# Substitutions in a minibinder against a Gifsy-2 prophage protein

The target was the bacterial Gifsy-2 prophage ATP-binding sugar transporter-like protein.

Target sequence: MADLFDGMKRRMDALIAERFGMKVNINGTDCIVVESDFLAELGPVEGNGKNVVVFSGNVIPRRGDRVVLRGSEFTVTRIRRFNGKPQLTLEENNGGKGA

Starting binder sequence: MDEQQRLTLKVFRGFLKYFPGSRFLRETYNTLPLLRARFRRSTDPAEKLAIFEIFLETLEDMVAVKRRMGLGDPRIDRLLARARREFRRASQ

In silico complex, binder last:
């Protein structure tokens, strides 16, 4: 039963990354994240940050890490887990707080 | 809500009821609830179709595995066939 669902999880992750993922750079390493509109399901995110979930497997983000997303620079302010993946709260450097 | 949207939610609901581990997926892998919520909120038909396709492909794979284990269910097969026809029609 568990092995059956592991294959499904991997396939869903791949399809979601392909269809909804975006490339970001975390401390110089390129990876794929999905921006989360999950805010509506869990209520407002603490602070004014943007939430992303890291879908590529070889990055271990830490609070304070530099993230480049769509040409803008962010800092990781919080890390939680989402389905075994890092969920990062990002705050934009230099005036991103109001977004 | 149009017929495609109702059918998509029925497929998702059937998935949760048909598979013994479906609640485990909801509780430990929140991607399915996220996709469902996004499907409901989206006003972009292309996004809705992409989410519907992900549900269909995932459930079809799971049903194929269960059928090989002797655990097939004709009611689910008919639901998937209908859902696949609606997906093709909605895609063009």
């Amino acid at each position: 039963m568990a092995d059956l669902f592991d294959g499904m999880k991997r396939r869903m992750d791949a399809l979601i990354a392909e269809r909804f993922g975006m490339k970001v750079n975390i401390n110089g390493t390129d990876c794929i994240v999905v921006e989360s509109d999950f805010l509506a399901e869990l209520g407002p995110v603490e602070g004014n940050g943007k939430n992303v979930v890291v879908f590529s497997g070889n990055v271990i983000p830490r609070r304070g890490d530099r993230v480049v997303l769509r040409g803008s620079e962010f800092t990781v302010t919080r890390i939680r887990r989402f389905n075994g993946k890092p969920q990062l709260t990002l705050e934009e450097n230099n005036g991103g707080k109001g977004a | 809500m149009d017929e495609q949207q109702r059918l998509t939610l029925k497929v998702f609901r059937g998935f949760l009821k048909y598979f013994p581990g479906s609640r485990f997926l909801r509780e430990t892998y929140n991607t399915l609830p996220l996709l469902r919520a996004r499907f409901r909120r989206s006003t972009d038909p292309a996004e809705k179709l992409a989410i519907f396709e992900i549900f269909l492909e995932t459930l079809e794979d799971m049903v194929a595995v269960k059928r090989r284990m002797g655990l097939g269910d004709p009611r689910i097969d008919r639901l998937l066939a209908r859902a696949r026809r609606e997906f093709r029609r909605a895609s063009q």

All structures and binding outcomes described here were computed predictions, and none came from an assay.

1. G21Y put an aromatic ring on a binder loop, where glycine had only grazed target F5. Carrying G21Y, the modelled complex appeared about as stable as that of the starting design, which remained the current lead. The tyrosine found no lasting partner, and binder L25 lost contact with target K9. The ring apparently added no useful binding surface.

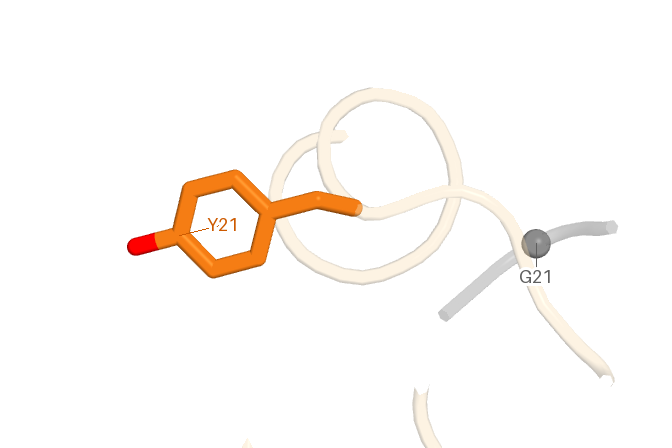
G21Y, with the old binder laid onto the new pose, the old residue in gray and the new in orange; target residues, blue in close-ups, were too distant to be drawn. Throughout, dashed lines are the polar contacts of just the one model drawn; only those that persist from model to model count as bonds in the text.

2. M62K replaced a methionine in binder helix 3 that lay against target F5 and M8. For this mutant, predicted affinity fell relative to the current lead. No reliable bound arrangement emerged, so the lysine's contacts were unknown. A likely cause was the cost of bringing a charged amine out of water and against two nonpolar side chains.

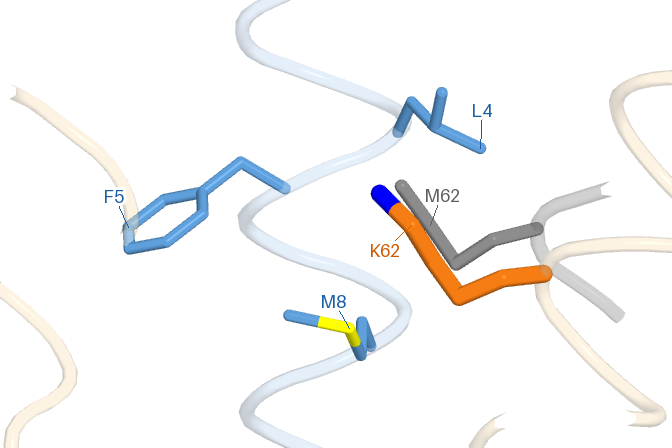
M62K, shown with target L4, F5 and M8.

3. E47W exchanged a helix 3 glutamate, which rested on target F20, for tryptophan. In the computational screen, E47W was predicted to weaken binding. The mutant could not be placed on the target with confidence. Although an indole can pair well with phenylalanine, it may have been too bulky here, or the acidic group may have mattered.

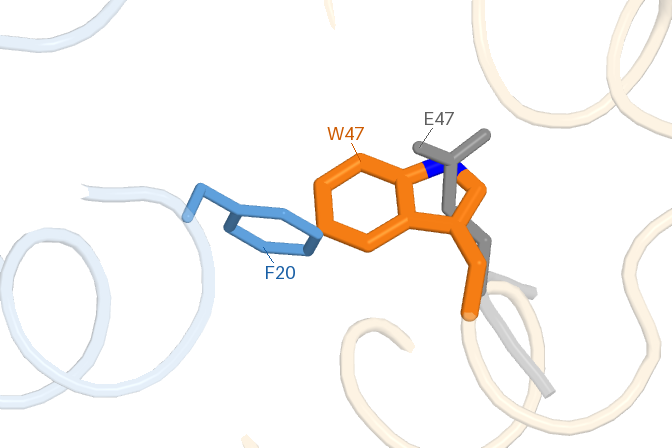
E47W, laid onto the earlier design's pose, with target F20.

4. L25M lengthened and unbranched a side chain in binder helix 2 that touched target F5, M8 and K9. The binder bearing L25M was expected to hold the target about as well as the current lead, which was kept. Methionine made no persistent contact, and binder Y29 lost its packing against target M12 and its hydrogen bond to target D13. New contacts of binder F24 with target F5 and binder D61 with target M8 may have compensated.

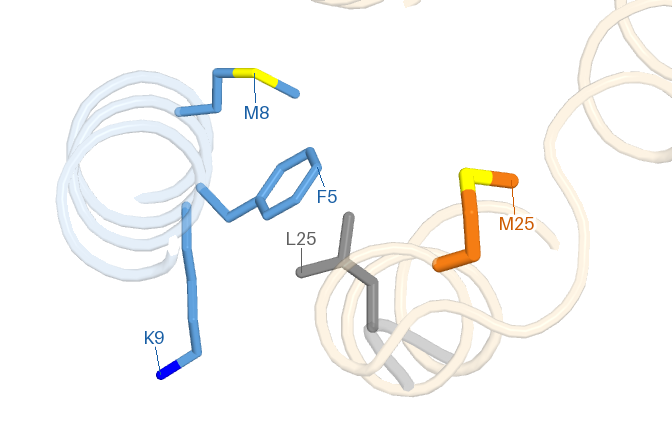
L25M, shown with target F5, M8 and K9.

5. P20V/R41N altered a binder loop proline with no regular target contact and a helix 2 arginine that brushed target D37, A40 and E41. The pair left the design a weaker binder in the prediction, with no dependable bound structure. Removing a positive charge near acidic residues could have been responsible, as could loosening the loop, but the two effects could not be separated.

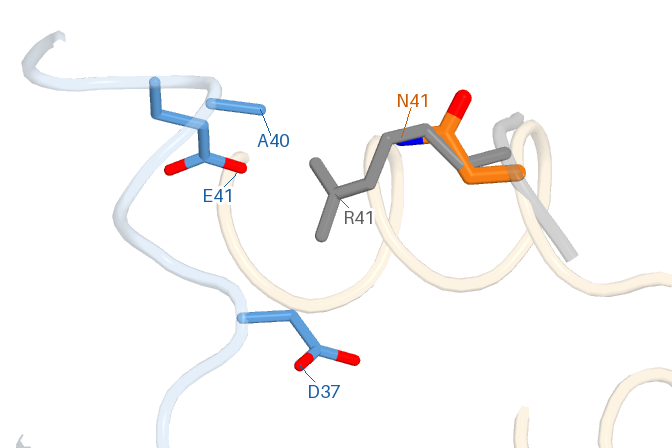
R41N from the double mutant, laid onto the earlier design's pose, with target D37, A40 and E41.

6. L25F placed a ring where binder leucine met target F5, M8 and K9. The computed outcome was no real change in binding, and the current lead stood. Phenylalanine kept the contacts with target F5 and M8 but not K9. Together with L25M, this suggested that the position accepted hydrophobic side chains of several shapes.

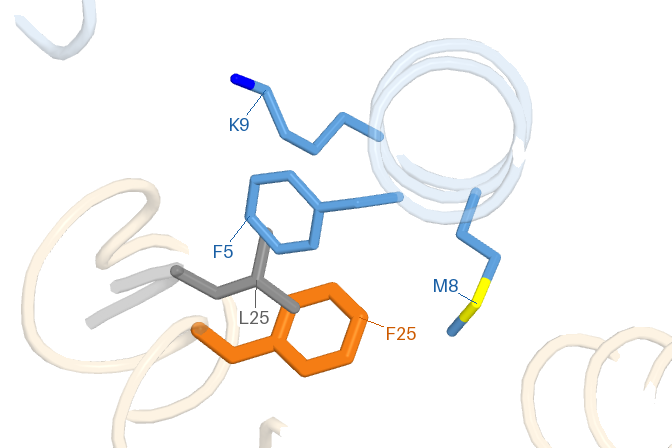
L25F, shown with target F5, M8 and K9.

7. F24S replaced a helix 2 phenylalanine, in only marginal contact with target K9, with a small polar residue. Carrying F24S, the modelled complex appeared more stable, and this mutant became the current lead. Serine had no steady partner itself, but binder Y29, L34 and L35 gained packing against target M8, L39 and M12, respectively, while binder D61 ceased packing against target R11. Removing a large, little-used ring may have let helix 2 settle more closely.

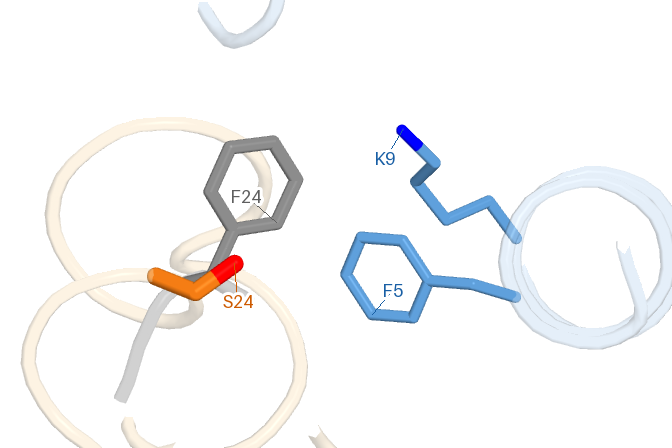
F24S, shown with target F5 and K9.

8. A50L, made on the F24S background, enlarged a helix 3 alanine that sat against target F20. For this mutant, predicted affinity dropped below that of the current lead. Leucine contacted target R19 instead. Binder Y29 lost target M8, and binder L35 and I54 lost target M12, despite gains elsewhere with target D37 and R11. The larger side chain probably disturbed the fit along the hydrophobic surface.

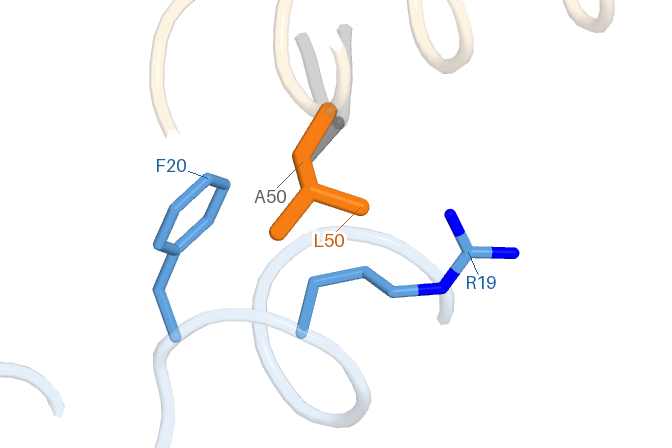
A50L, shown with target R19 and F20.

9. E47K reversed the charge of the binder glutamate lying against target F20. The substitution was predicted to weaken binding and was not retained. Lysine made no sustained contact, and binder L35 parted from target M12. Since both an aromatic and a basic replacement had fared worse, glutamate's particular shape or charge seemed to suit this site.

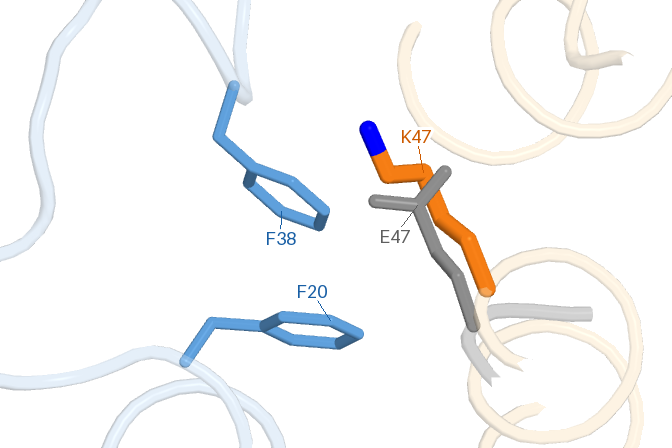
E47K, shown with target F20 and F38.

10. P33R/I51V replaced a helix 2 proline that had no stable target contact and shortened a helix 3 isoleucine that touched target F20. The binder bearing both was predicted to grip the target far better and became the current lead. Valine stayed on target F20, while arginine just reached target E41. The binder shifted: its F12 met target M8, and its F15 and S24 met target F5. Binder F15 and Y29 left target M8, and Y29 also left target K9. Proline lacks the amide hydrogen that helices use, so its removal may have reshaped helix 2, although this mutant alone could not assign the credit.

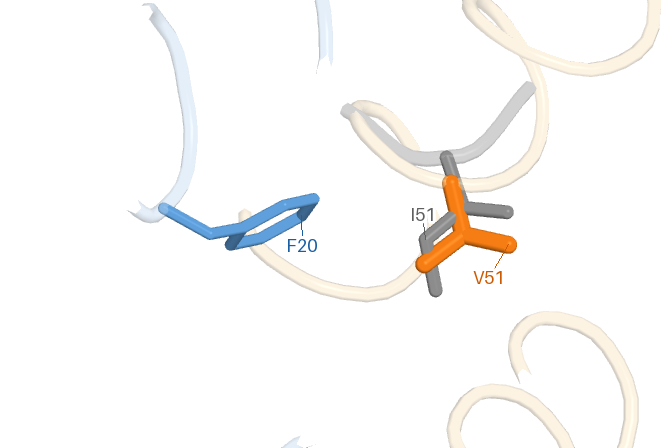
I51V from the double mutant, shown with target F20.

11. V51I returned isoleucine to the binder position where valine contacted target F20. It left the design a stronger predicted binder, and this mutant became the current lead. Isoleucine kept that contact, and binder R41 gained hydrogen bonds to the backbone of target D37 and F38. The extra carbon presumably filled the space better. Because this design differed from mutant 7 only by P33R, the preceding gain could now be attributed to that substitution.

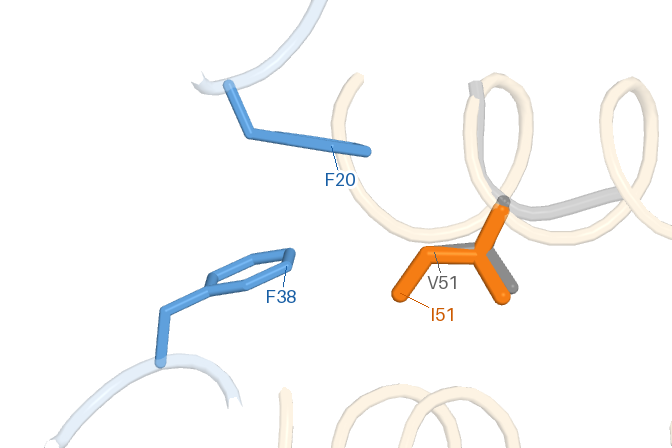
V51I, shown with target F20 and F38.

12. I51M put a flexible, unbranched chain in place of the same isoleucine beside target F20. The computed outcome was a loss of binding. Methionine reached both F20 and F38 of the target, and binder A50 met target R19, but binder R41 lost its hydrogen bond to the target F38 backbone. Isoleucine's compact shape seemed to be worth more than additional reach.

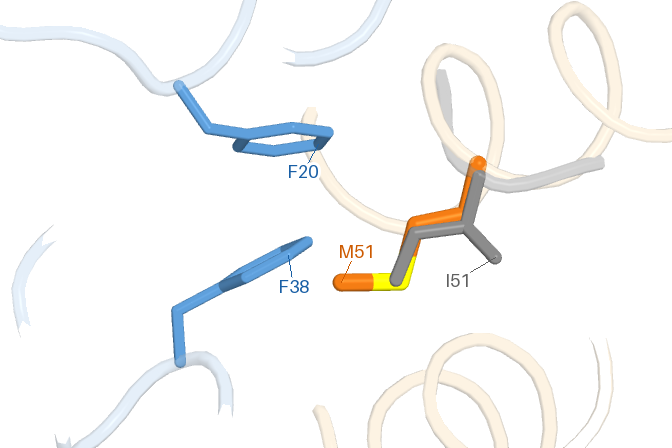
I51M, shown with target F20 and F38.

13. L35P replaced a helix 2 leucine that bridged target I16 and F38. Carrying L35P, the modelled complex appeared far less stable than that of the current lead. Proline retained only target F38. Binder L34 also came against that residue, while binder R41 lost its hydrogen bond to the F38 backbone. The substitution probably both removed hydrophobic surface and distorted a helix that carried much of the interface.

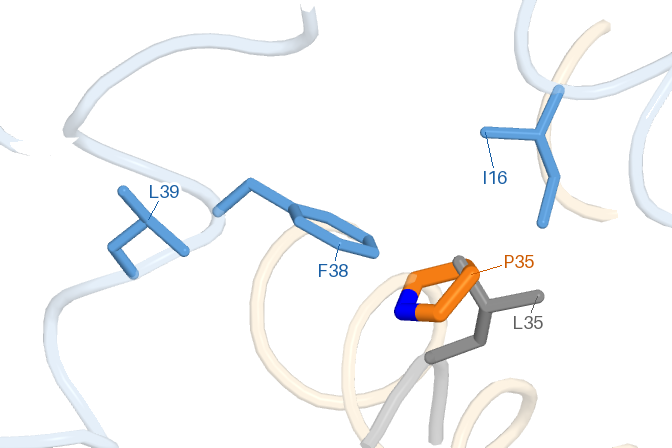
L35P, shown with target I16, F38 and L39.

14. S24W enlarged the binder serine, which by now lay against target F5 and K9 and formed a hydrogen bond with target D6. For this mutant, predicted affinity fell far below that of the current lead. Tryptophan still touched target F5 and K9 but lacked the hydrogen bond, and binder T58 and M62 lost target M12 and F5, respectively. As with the original phenylalanine, a large ring here seemed to hinder close packing elsewhere.

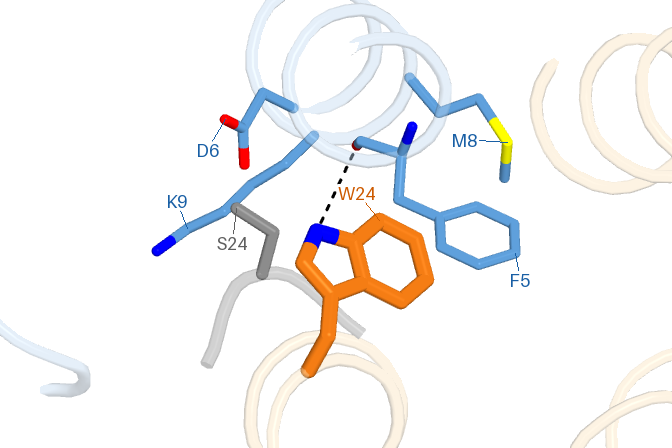
S24W, shown with target F5, D6, M8 and K9.

15. V65F enlarged a helix 3 valine that contacted target F5. In the screen, V65F was predicted to leave binding essentially unchanged, so valine was kept. Phenylalanine touched target L4 as well as F5, but binder F15 and S22 lost target F5, and binder T28 lost target M8. The ring appeared to trade one set of contacts for another.

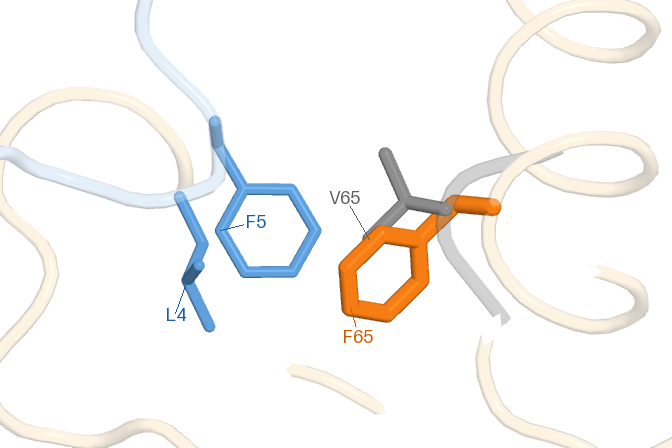
V65F, shown with target L4 and F5.

16. I51K/E53M changed two helix 3 residues, the isoleucine against target F20 and a glutamate that formed a salt bridge with target R19. The binder bearing both was expected to hold the target less well than the current lead. Lysine lay against target F20 and F38, and methionine against target L15 and R19. Binder R38 gained contact with target D37, but binder R41 lost its hydrogen bonds to the backbone of target D37 and F38. Either the charge among aromatic rings or the missing salt bridge could have accounted for the decline.

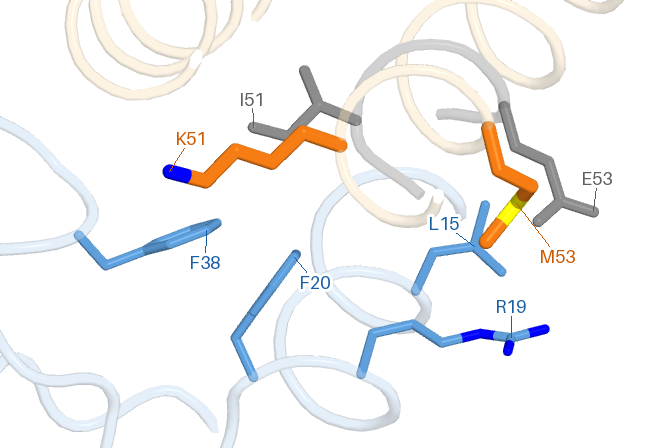
I51K/E53M, shown with target L15, R19, F20 and F38.

17. R68A truncated a helix 3 arginine that only skimmed target L4. It left the design an equally good binder, or nearly so, in the prediction, and the current lead was unchanged. Alanine made no lasting contact. The arginine evidently lay at the rim of the interface, where its length and charge seemed to contribute little.

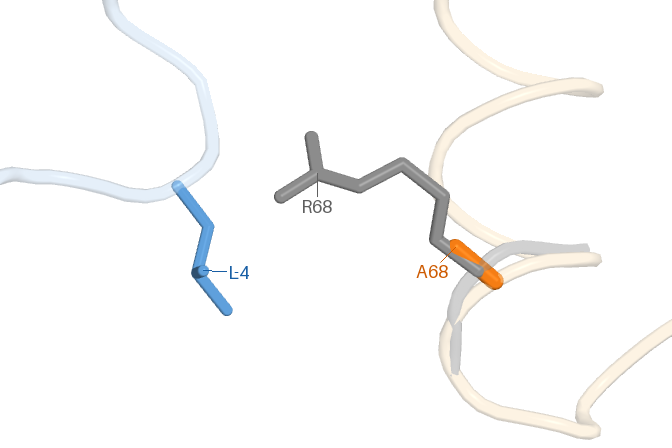
R68A, shown with target L4.

18. T58Y introduced a large aromatic residue where a helix 3 threonine rested on target M8 and M12. The computed outcome was a large loss of binding. Tyrosine touched target M8, R11 and M12 and formed hydrogen bonds to the backbone of both methionines. Binder T31 gained target I16, and binder L35 and I54 gained target M12, whereas binder S22, I54 and E57 lost target F5, I16 and L15, respectively. These contacts did not explain so large a loss, though the ring may have crowded a closely fitted site.

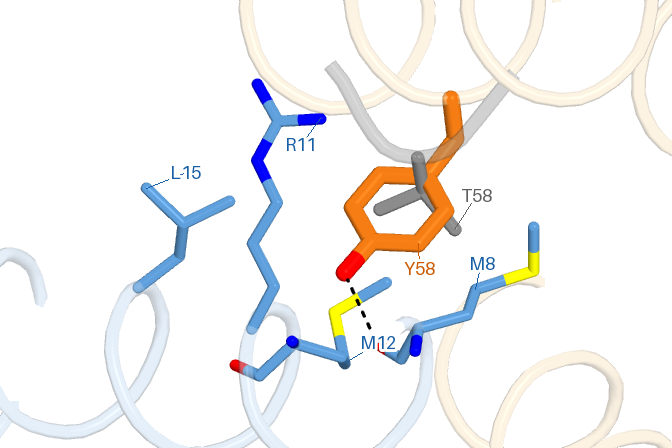
T58Y, shown with target M8, R11, M12 and L15.

19. G21I placed a branched side chain on the binder loop glycine, which had no consistent target contact in the current lead. Carrying G21I, the modelled complex appeared less stable. Isoleucine also found no partner. Binder F12 lost target M8 and binder F15 and S22 lost target F5, although new contacts formed with target K9 and R19. Tyrosine had been tolerated in the starting design, so the cause may have been isoleucine's branching close to the backbone, or a loop made more sensitive by the shifted pose.

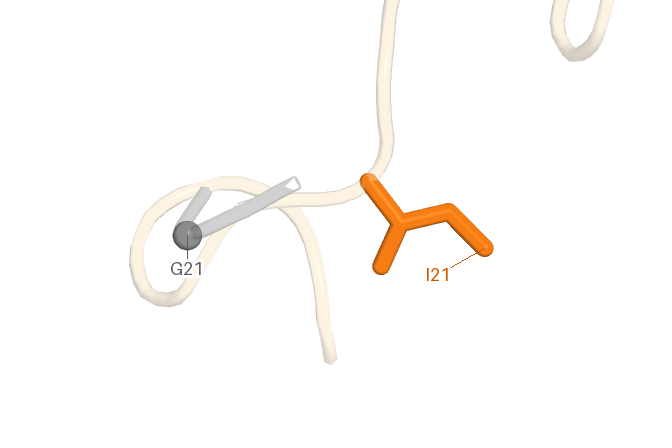
G21I, with the old binder laid onto the new pose and no target residue near enough to be drawn.

The best design overall was mutant 11, which differed from the start by F24S/P33R. It was predicted to bind far better than the starting design, and its interface was modelled with confidence.

Final binder sequence: MDEQQRLTLKVFRGFLKYFPGSRSLRETYNTLRLLRARFRRSTDPAEKLAIFEIFLETLEDMVAVKRRMGLGDPRIDRLLARARREFRRASQ

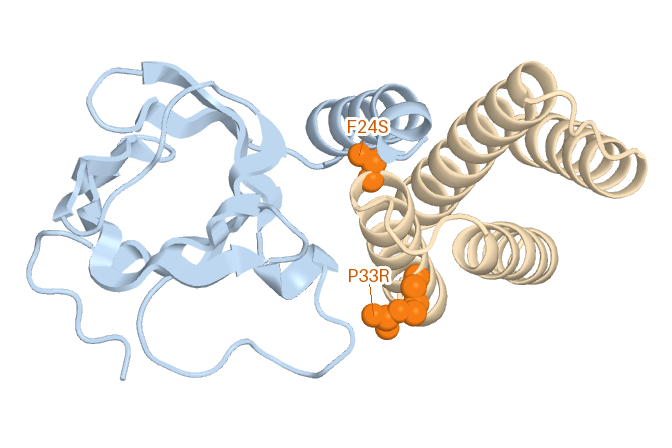
The whole final complex, with the target in pale blue, the binder in pale orange and the side chains changed by F24S/P33R as orange spheres.

The predictions favored a binder that covered the target's hydrophobic helical surface with closely fitting side chains. Binder F15, L25, M62 and V65 gathered around target F5, binder T28 and T58 lay on target M8 and M12, and binder L35 and I54 covered target I16. Beside target F20, the preferred binder residues were glutamate at 47, a small alanine at 50, and isoleucine over valine or methionine at 51. Binder positions 25 and 65 accepted other hydrophobic residues, and position 68 did not need its arginine.

Around this core, the favored design used polar partners. A small serine at binder position 24 formed a hydrogen bond with target D6, and arginine in place of proline at 33 paired with target E41. Binder E27 formed a salt bridge with target K9, binder E53 with target R19, and binder E57 and D61 with target R11. Binder N30 and T31 made hydrogen bonds to target N83, and binder R41 to the target backbone at D37, F38 and A40.

The predictions disfavored bulky residues at binder positions 24, 50 and 58, proline at 35, lysine at 62, lysine or tryptophan at 47, and isoleucine at 21. In general, they favored regular helices and side chains sized to their sites over larger residues that merely reached more of the target.